# Two Helices on PurS: Learning an Interface by Substitution

## The surface under the binder

The surface the binder covers is a mixed one. Greasy side chains from loops and a strand lie beside the end of a helix with exposed backbone, and a few polar and charged groups sit around them. It belongs to PurS, a subunit of phosphoribosylformylglycinamidine synthase, an enzyme complex of purine biosynthesis. The binder is a 75-residue miniprotein that lays two helices across this surface. Every structure and every binding effect described here is computed, not measured in a laboratory.

Target sequence: MATSVQISRETSGAGAKTRPGTLVGVSRVVVDVVLKPEISDPQGQAVLGALGRLGHDSIRSVRQGKHFVLEVDGTPDEAELKQIAETLLANPVIEDVELHLTTD

Starting binder sequence: SIYLRLIRKLRERLVQLEELEPELVRAVREARAAGEISAAEAKQEIADIRAYIKGQKEEGRFYIAHFKVLYAASQ

Backbone model:
């Protein structure tokens, strides 16, 4: 099941009287969080077993992940977004983060 | 063992989450003190932060338990 979290926070420069002008709208950034391929997924295995009990025998594997949609003011900073994902959205010990930056 | 290393790293991650929670709570309290949000909004936001961090910690503990089982099976 995908979980969507909208993260928005006004960034205040430390007392700056000038800020880089961010013209414009909101960028949509997708963060997909998936288990690293070498990490087993017991919840996915449980789902696979249940699917077999329901007669869906053609499914060979199930792995779950998390899906976050961020609305970001201005131009996204990919390094910052990756740090945010690794700090709060993912567990970097067992999960990989995939960023998809799109312009709406 | 790969499993023992994963367990050690996951425990370190739990500590990082335990340190992150009060940092987030403090930021909310500062916003309340600055008049950016109401007392009721701050209370709700703190509760939501704690619930989210708790969920992240529970996931980490689940995987620690999982890798302990895999380690035992590998003996």

In the starting model, binder helix 1 sets L6 against the target's I39, K9 and L10 against its V93, and L20 against its T87 and L88. Binder R13 hydrogen-bonds to target backbone near the helix end. Binder helix 2 brings Y52 and Q56 to the target's L88, E59 to its K66, and F62, Y63, H66 and F67 to the area around its I39, S40, P42 and I94.

Each round below tests one or two substitutions on the current lead, which at first is this starting design. Try to guess each outcome from the chemistry before reading on.

## From V93 to the S40 loop

The first round tests L10E + Y63L. With this pair, the binder may well bind the target far less avidly, so the starting design remains the current lead. Binder L10 had packed against the target's V93, and binder Y63 against its P42 and I94. The model finds no trustworthy placement for either new side chain. A charged glutamate probably suits greasy V93 poorly, but the pair cannot show which change costs more.

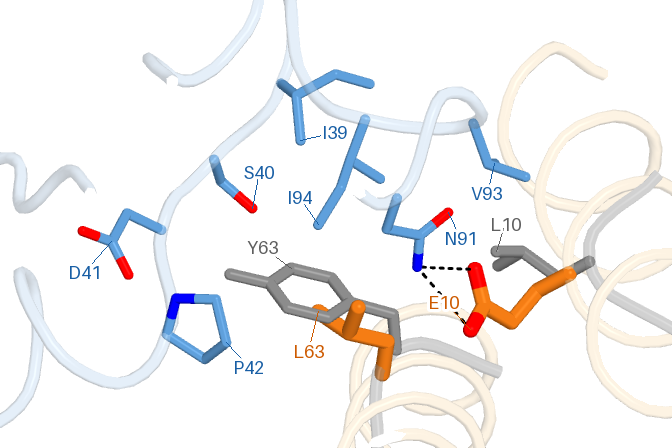
Close-up of L10E and Y63L, with the old side chains in gray, the new ones in orange and target residues including I39, P42, V93 and I94 in blue. Throughout, dashed lines are the polar contacts of just the one model drawn; some don't hold up in repeat predictions, and the text doesn't count them.

The next round takes I53A alone. It likely makes the binder looser than the current lead, which is kept. Binder I53 makes only a slight contact with the target's L88, and A53 has no reliably modelled position. Alanine offers less greasy surface, though so light a contact hardly explains the loss.

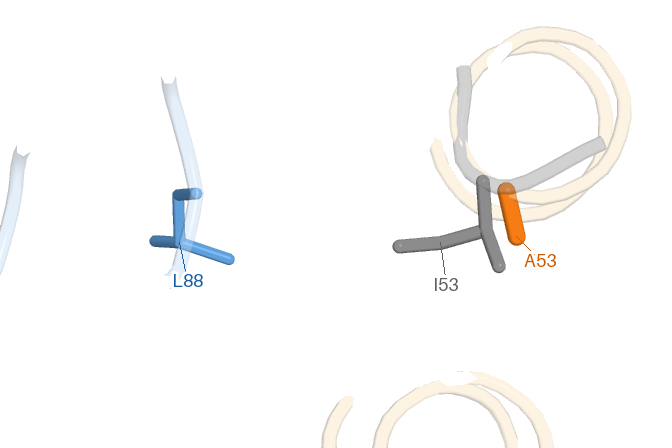
Close-up of I53A beside the target's L88.

Further along helix 2, the substitution is L70F. What it does, basically, is reduce predicted binding, and the lead stays put. Binder L70 just grazes the target's S40, while F70 makes no lasting contact with the target at all. The contacts do not account for the result; the larger ring may simply be awkward here.

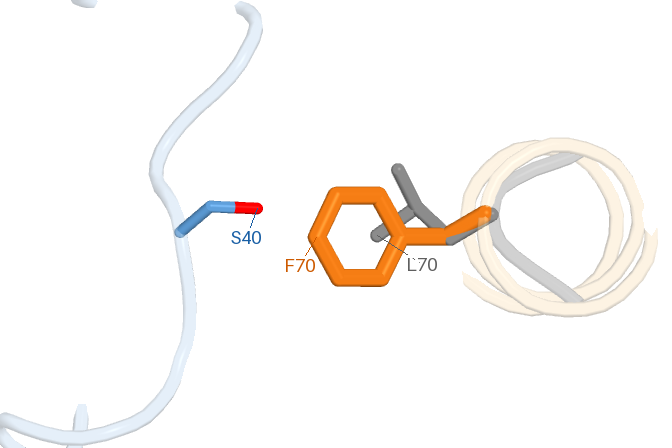
Close-up of L70F near the target's S40.

## R13 and the middle of helix 2

This round pairs R13Q + F67W. Judged against the current lead, the variant's predicted hold on the target is much looser, so neither change is kept. Binder R13 had hydrogen-bonded to the backbone of the target's E86, T87 and A90 and rested on its P92, while binder F67 packed against I39 and I94. Neither replacement settles into a dependable pose. Glutamine is shorter and uncharged, so it may not replace arginine's contacts, but F67W could be equally to blame.

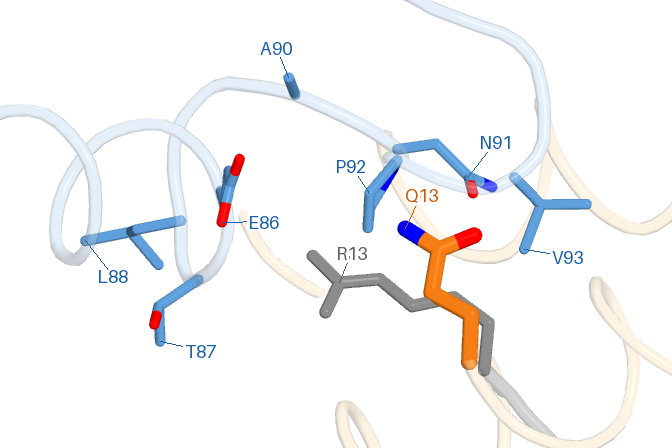
Close-up of R13Q, laid onto the earlier design's pose, near the target's E86, T87, A90 and P92.

H66T comes next, on its own. With it, the binder may well bind the target less avidly, and the lead is unchanged. Binder H66 hydrogen-bonds to the target's S40 and packs on its P42; the model cannot place T66 with confidence. Threonine can still hydrogen-bond, but it is smaller and probably cannot serve both neighbors.

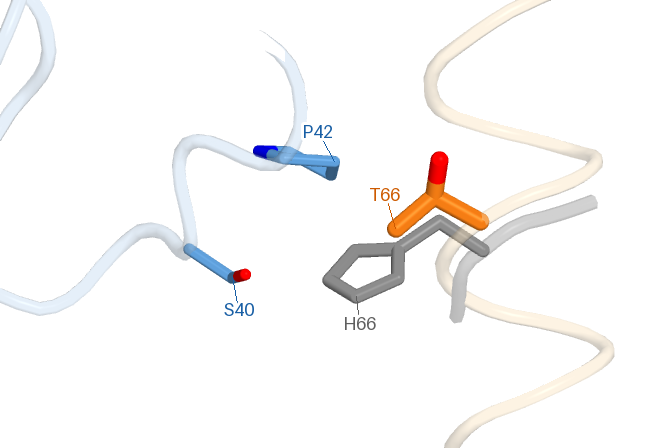
Close-up of H66T with the target's S40 and P42.

Now two helix 2 positions change together: Y52I + F67K. The pair likely makes a far looser binder than the current lead, which stands. Binder Y52 had both hydrogen-bonded to the backbone of the target's L88 and packed on that residue, and F67 had covered I39 and I94. Both new side chains lack a confident position. Isoleucine's side chain cannot hydrogen-bond and lysine brings charge to a greasy patch, so either change could plausibly hurt.

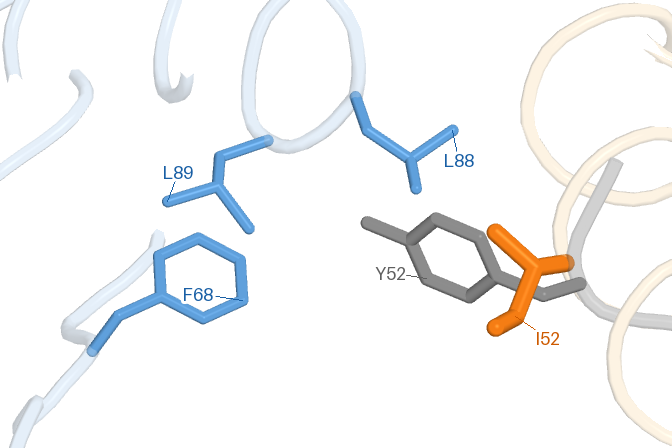
Close-up of Y52I near the target's F68, L88 and L89.

R13 returns in the pair R13K + F62Y. What these substitutions do, basically, is sharply reduce predicted binding, and the lead is retained. R13's backbone hydrogen bonds and its contact with the target's P92 were in place before, as was F62's packing on P42. Afterwards neither residue can be located reliably. Lysine keeps the positive charge, so charge alone may not be what matters at 13, although the tyrosine's added hydroxyl may also sit badly by P42.

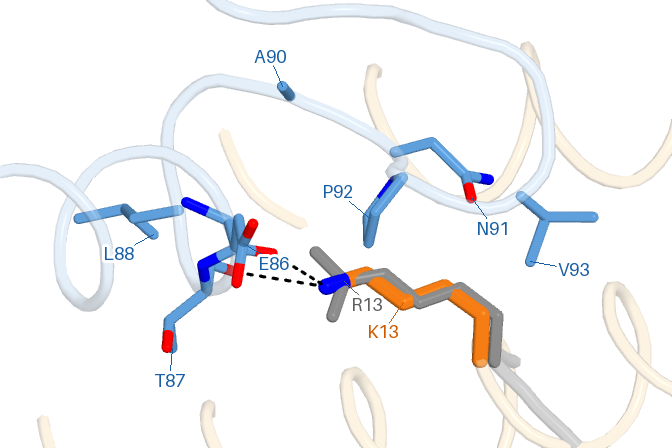
Close-up of R13K near the target's E86, T87, A90 and P92.

## Helix 1 along I39, V93 and N91

At the start of helix 1, L6R is combined with F62M. Judged against the current lead, the variant's predicted hold on the target is neither firmer nor looser, and the lead does not change. R6 still packs on the target's I39, as L6 did. M62 rests on Q43 instead of P42, and binder Y63 picks up L35 and I39. Arginine's long carbon chain can plausibly stand in for leucine against I39.

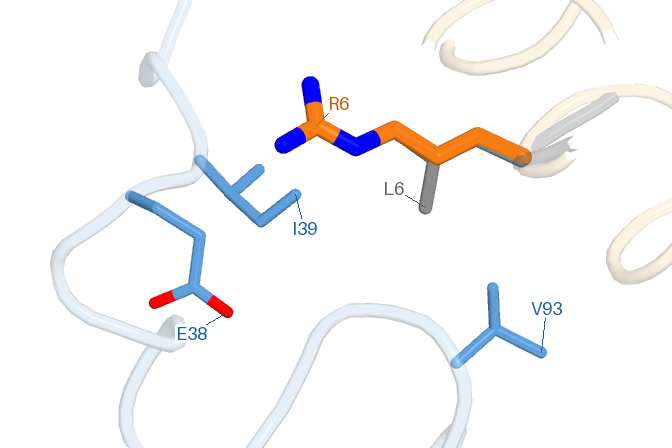
Close-up of L6R near the target's E38, I39 and V93.

The following round makes the pair L10R + R13L. With it, the binder may well bind the target far less avidly, so the lead carries on as before. L10's packing on the target's V93 and R13's contacts with E86, T87, A90 and P92 have no trustworthy counterparts in the new model. As with glutamate earlier, a charge facing V93 is a likely problem, but R13L changes at the same time.

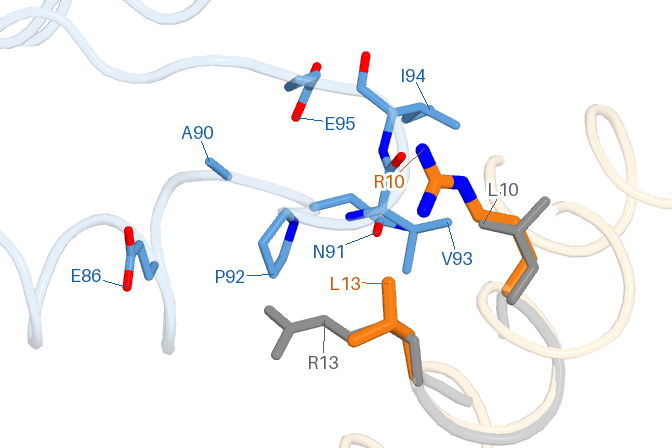
Close-up of L10R and R13L, laid onto the earlier design's pose, near target residues including E86, A90, P92 and V93.

Position 13 changes once more in R13W + L17Q. The pair likely makes a tighter binder than the current lead, and this variant becomes the new lead. W13 gives up arginine's backbone hydrogen bonds and its contact with the target's P92, and packs on N91 instead. Position 17 has no lasting target contact before or after, while binder Y63 gains L35. Tryptophan's broad aromatic surface may compensate for the lost hydrogen bonds, but the share owed to L17Q is unknown.

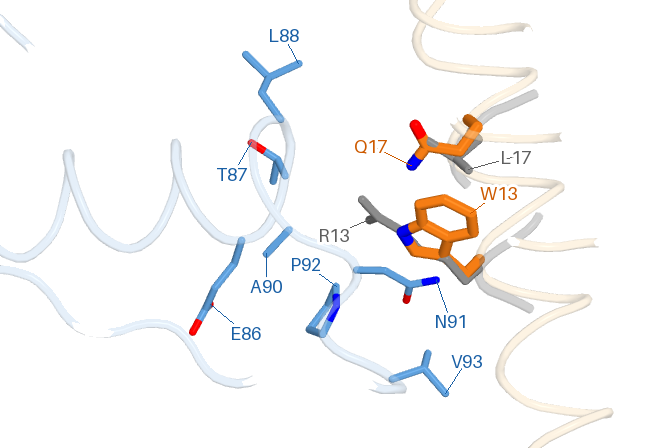
Close-up of R13W and L17Q near target residues including E86, T87, A90, N91 and P92.

## Helix 2 around K66 and I94

On this new lead, the round tests E45Y + Y63V. What the two do, basically, is leave predicted binding as it was, so they are not carried forward. Position 45 has no steady contact with the target in either form. Y63 had touched the target's L35, P42 and I94, whereas V63 keeps only I94. Binder L20 gains L88, which may offset part of that loss.

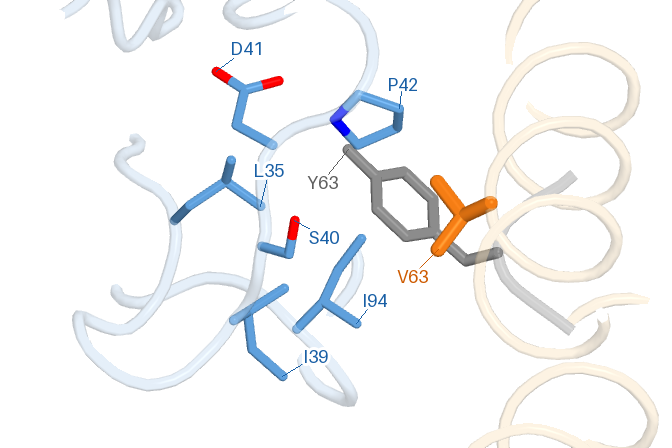
Close-up of Y63V among the target's L35, I39, S40, D41, P42 and I94.

E59R is tested alone. Judged against the current lead, the variant's predicted hold on the target is neither firmer nor looser, and the lead is kept. E59 forms a salt bridge with the target's K66 but lies near the like-charged E95. R59 reverses both: it now pairs with E95 and sits close to K66. One attraction and one repulsion are exchanged for another such pair, which plausibly explains the even result. Binder L6 also gains M1.

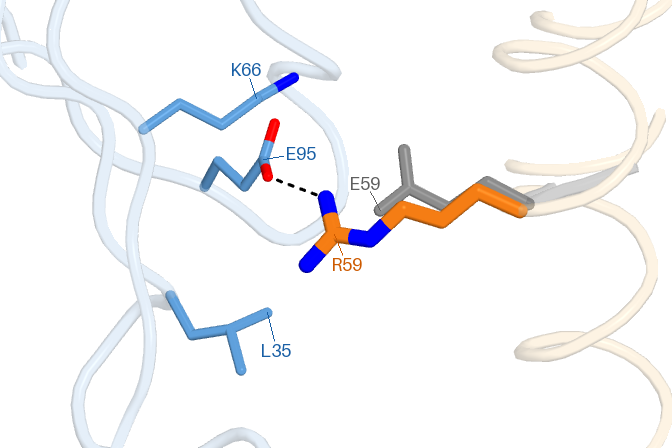
Close-up of E59R between the target's K66 and E95, with L35 nearby.

A single change, F67L, follows. With it, the binder may well bind the target less avidly, and the lead stays the same. F67 had packed on the target's I39 and I94, but L67 holds no steady contact. Elsewhere, binder L10 gains I94, Y52 packs on L88 and H66 packs on S40, yet these do not rescue the prediction. Leucine is greasy too, so the aromatic ring's larger surface probably matters.

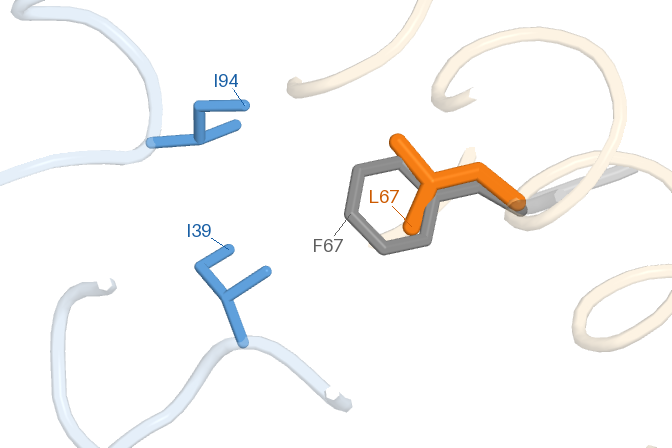
Close-up of F67L beside the target's I39 and I94.

## Helix 2 from L88 to Q43

Position 59 is revisited in E59K + F62L. The pair likely makes a tighter binder than the current lead, and both substitutions are carried forward. K59 exchanges glutamate's mixed charge contacts for a hydrogen bond to the target's Q43. L62 packs on Q43 rather than P42, and binder Y63 adds packing on I39 and a hydrogen bond to D41. The new polar contacts may account for the gain, though the two changes cannot be credited separately.

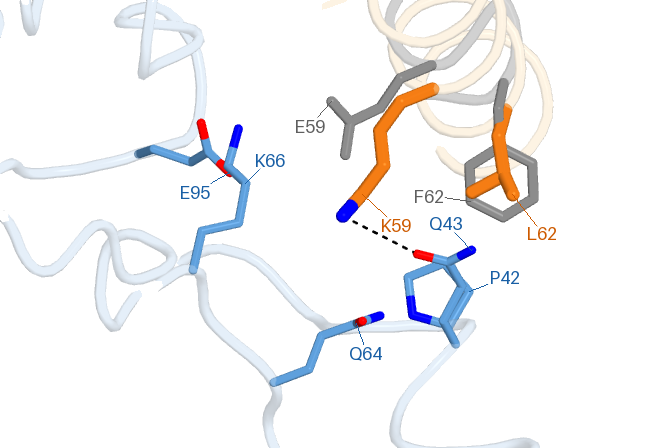
Close-up of E59K and F62L near the target's P42, Q43, Q64, K66 and E95.

One turn back toward L88 comes Q56R, by itself. What it does, basically, is boost predicted binding, and it joins the lead. Q56 had only light contact with the target's K66 and L88. R56 packs on L88 and hydrogen-bonds to the backbone of T87, L88 and A90, despite lying near the like-charged K66. Arginine is longer and can form several hydrogen bonds, which probably outweighs that repulsion. Binder L20 also gains T87, and L62 gains P42.

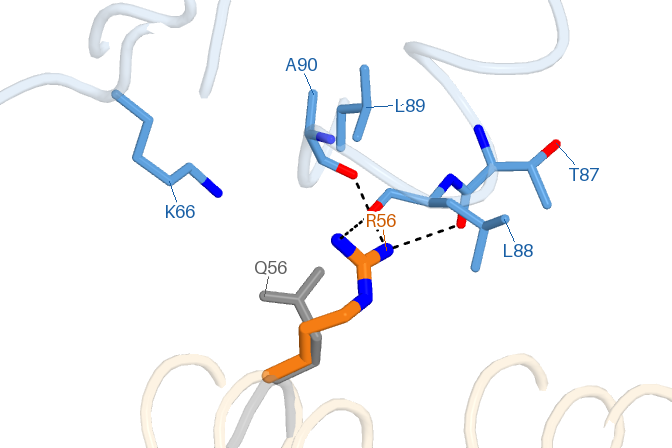
Close-up of Q56R near the target's K66, T87, L88, L89 and A90.

Y63R is the next single substitution. Judged against the current lead, the variant's predicted hold on the target is looser, so Y63 stays. Y63 had packed on the target's L35, I39, P42 and I94 and hydrogen-bonded to D41. R63 keeps L35 and I94 and hydrogen-bonds to the backbone of S40. Meanwhile binder K59 loses Q43 and L62 loses P42. The new hydrogen bond probably cannot repay so much lost packing.

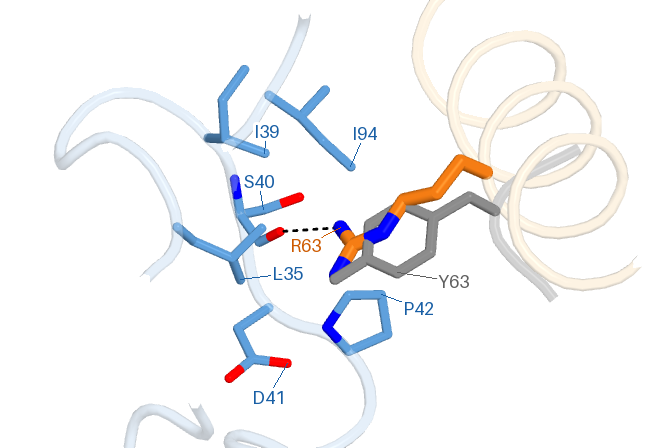
Close-up of Y63R among the target's L35, I39, S40, D41, P42 and I94.

## The S40 and P42 end

This round combines R5S + L70K. With the pair, the binder may well bind the target just as before, and the lead is not replaced. Position 5 makes no steady contact with the target in either form, and K70 grazes the target's S40 much as L70 did. Binder L62 loses P42. Both changes lie where the binder hardly meets the target, which probably explains their small effect.

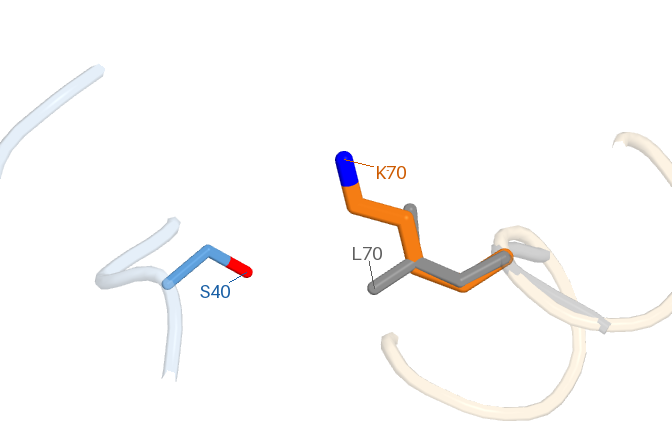
Close-up of L70K near the target's S40.

Next, two contact residues change at once: Y63L + H66M. They likely make a far looser binder than the current lead, which remains in place. L63 keeps only the target's I94 from Y63's wide set of contacts. M66 still packs on P42 but loses the hydrogen bond to S40. Binder K59 also lets go of Q43, and L62 of P42. Neither leucine nor methionine can form the side-chain hydrogen bonds that tyrosine and histidine made, a likely part of the cost.

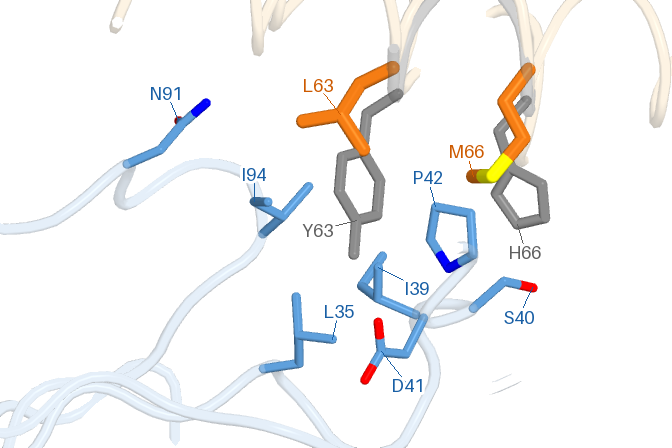
Close-up of Y63L and H66M near target residues including L35, S40, D41, P42 and I94.

The best design overall is therefore the lead that carries R13W, L17Q, E59K, F62L and Q56R. Its hold on the target is predicted to be far firmer than the starting design's.

Final binder sequence: SIYLRLIRKLREWLVQQEELEPELVRAVREARAAGEISAAEAKQEIADIRAYIKGRKEKGRLYIAHFKVLYAASQ

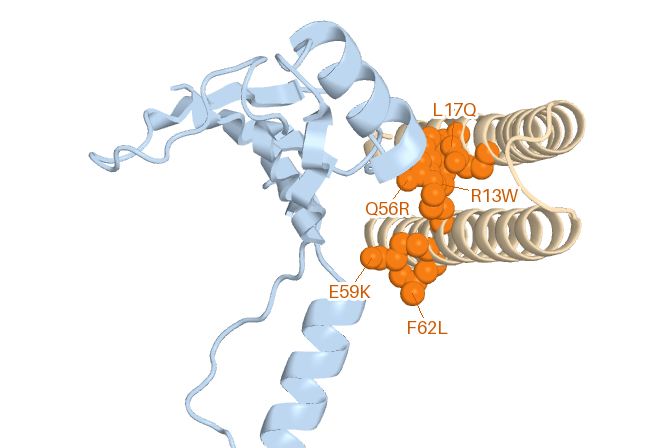
The whole final complex, with the target in pale blue, the binder in pale orange and the side chains that differ from the start as orange spheres.

## What this target wants from a binder

The predictions favor greasy side chains facing the target's hydrophobic patches. On helix 1, L10 should stay uncharged and greasy against V93, since both charged replacements fared badly, though each came with a partner. Leucine at 6 and 20 serves I39 and the T87–L88 surface, and position 6 may also accept arginine. At 13, a large aromatic looks best so far, but tryptophan was tested only alongside L17Q.

On helix 2, phenylalanine is favored at 67: leucine alone weakened the prediction, and tryptophan and lysine failed in pairs. Tyrosine at 63 spans L35, I39, P42 and I94 while reaching D41. Arginine there was worse and leucine sat in two poor pairs, but valine was tolerated in an earlier lead. Histidine at 66 answers both S40 and P42. Position 62 seems to want a flexible greasy residue, leucine or perhaps methionine, over tyrosine.

The exposed backbone from T87 to A90 rewards a long hydrogen-bonding side chain, and R56 gives the clearest case because it was tested alone. Y52 likely helps at L88, though its only replacement came in a pair. Near Q43, lysine at 59 looks useful, again with shared credit.

What to avoid is charge against V93 or the I39–I94 patch, and trimming side chains that serve several target residues at once. Light contact is no guarantee of freedom either: I53A and L70F both lowered predicted binding for reasons the contacts leave unclear.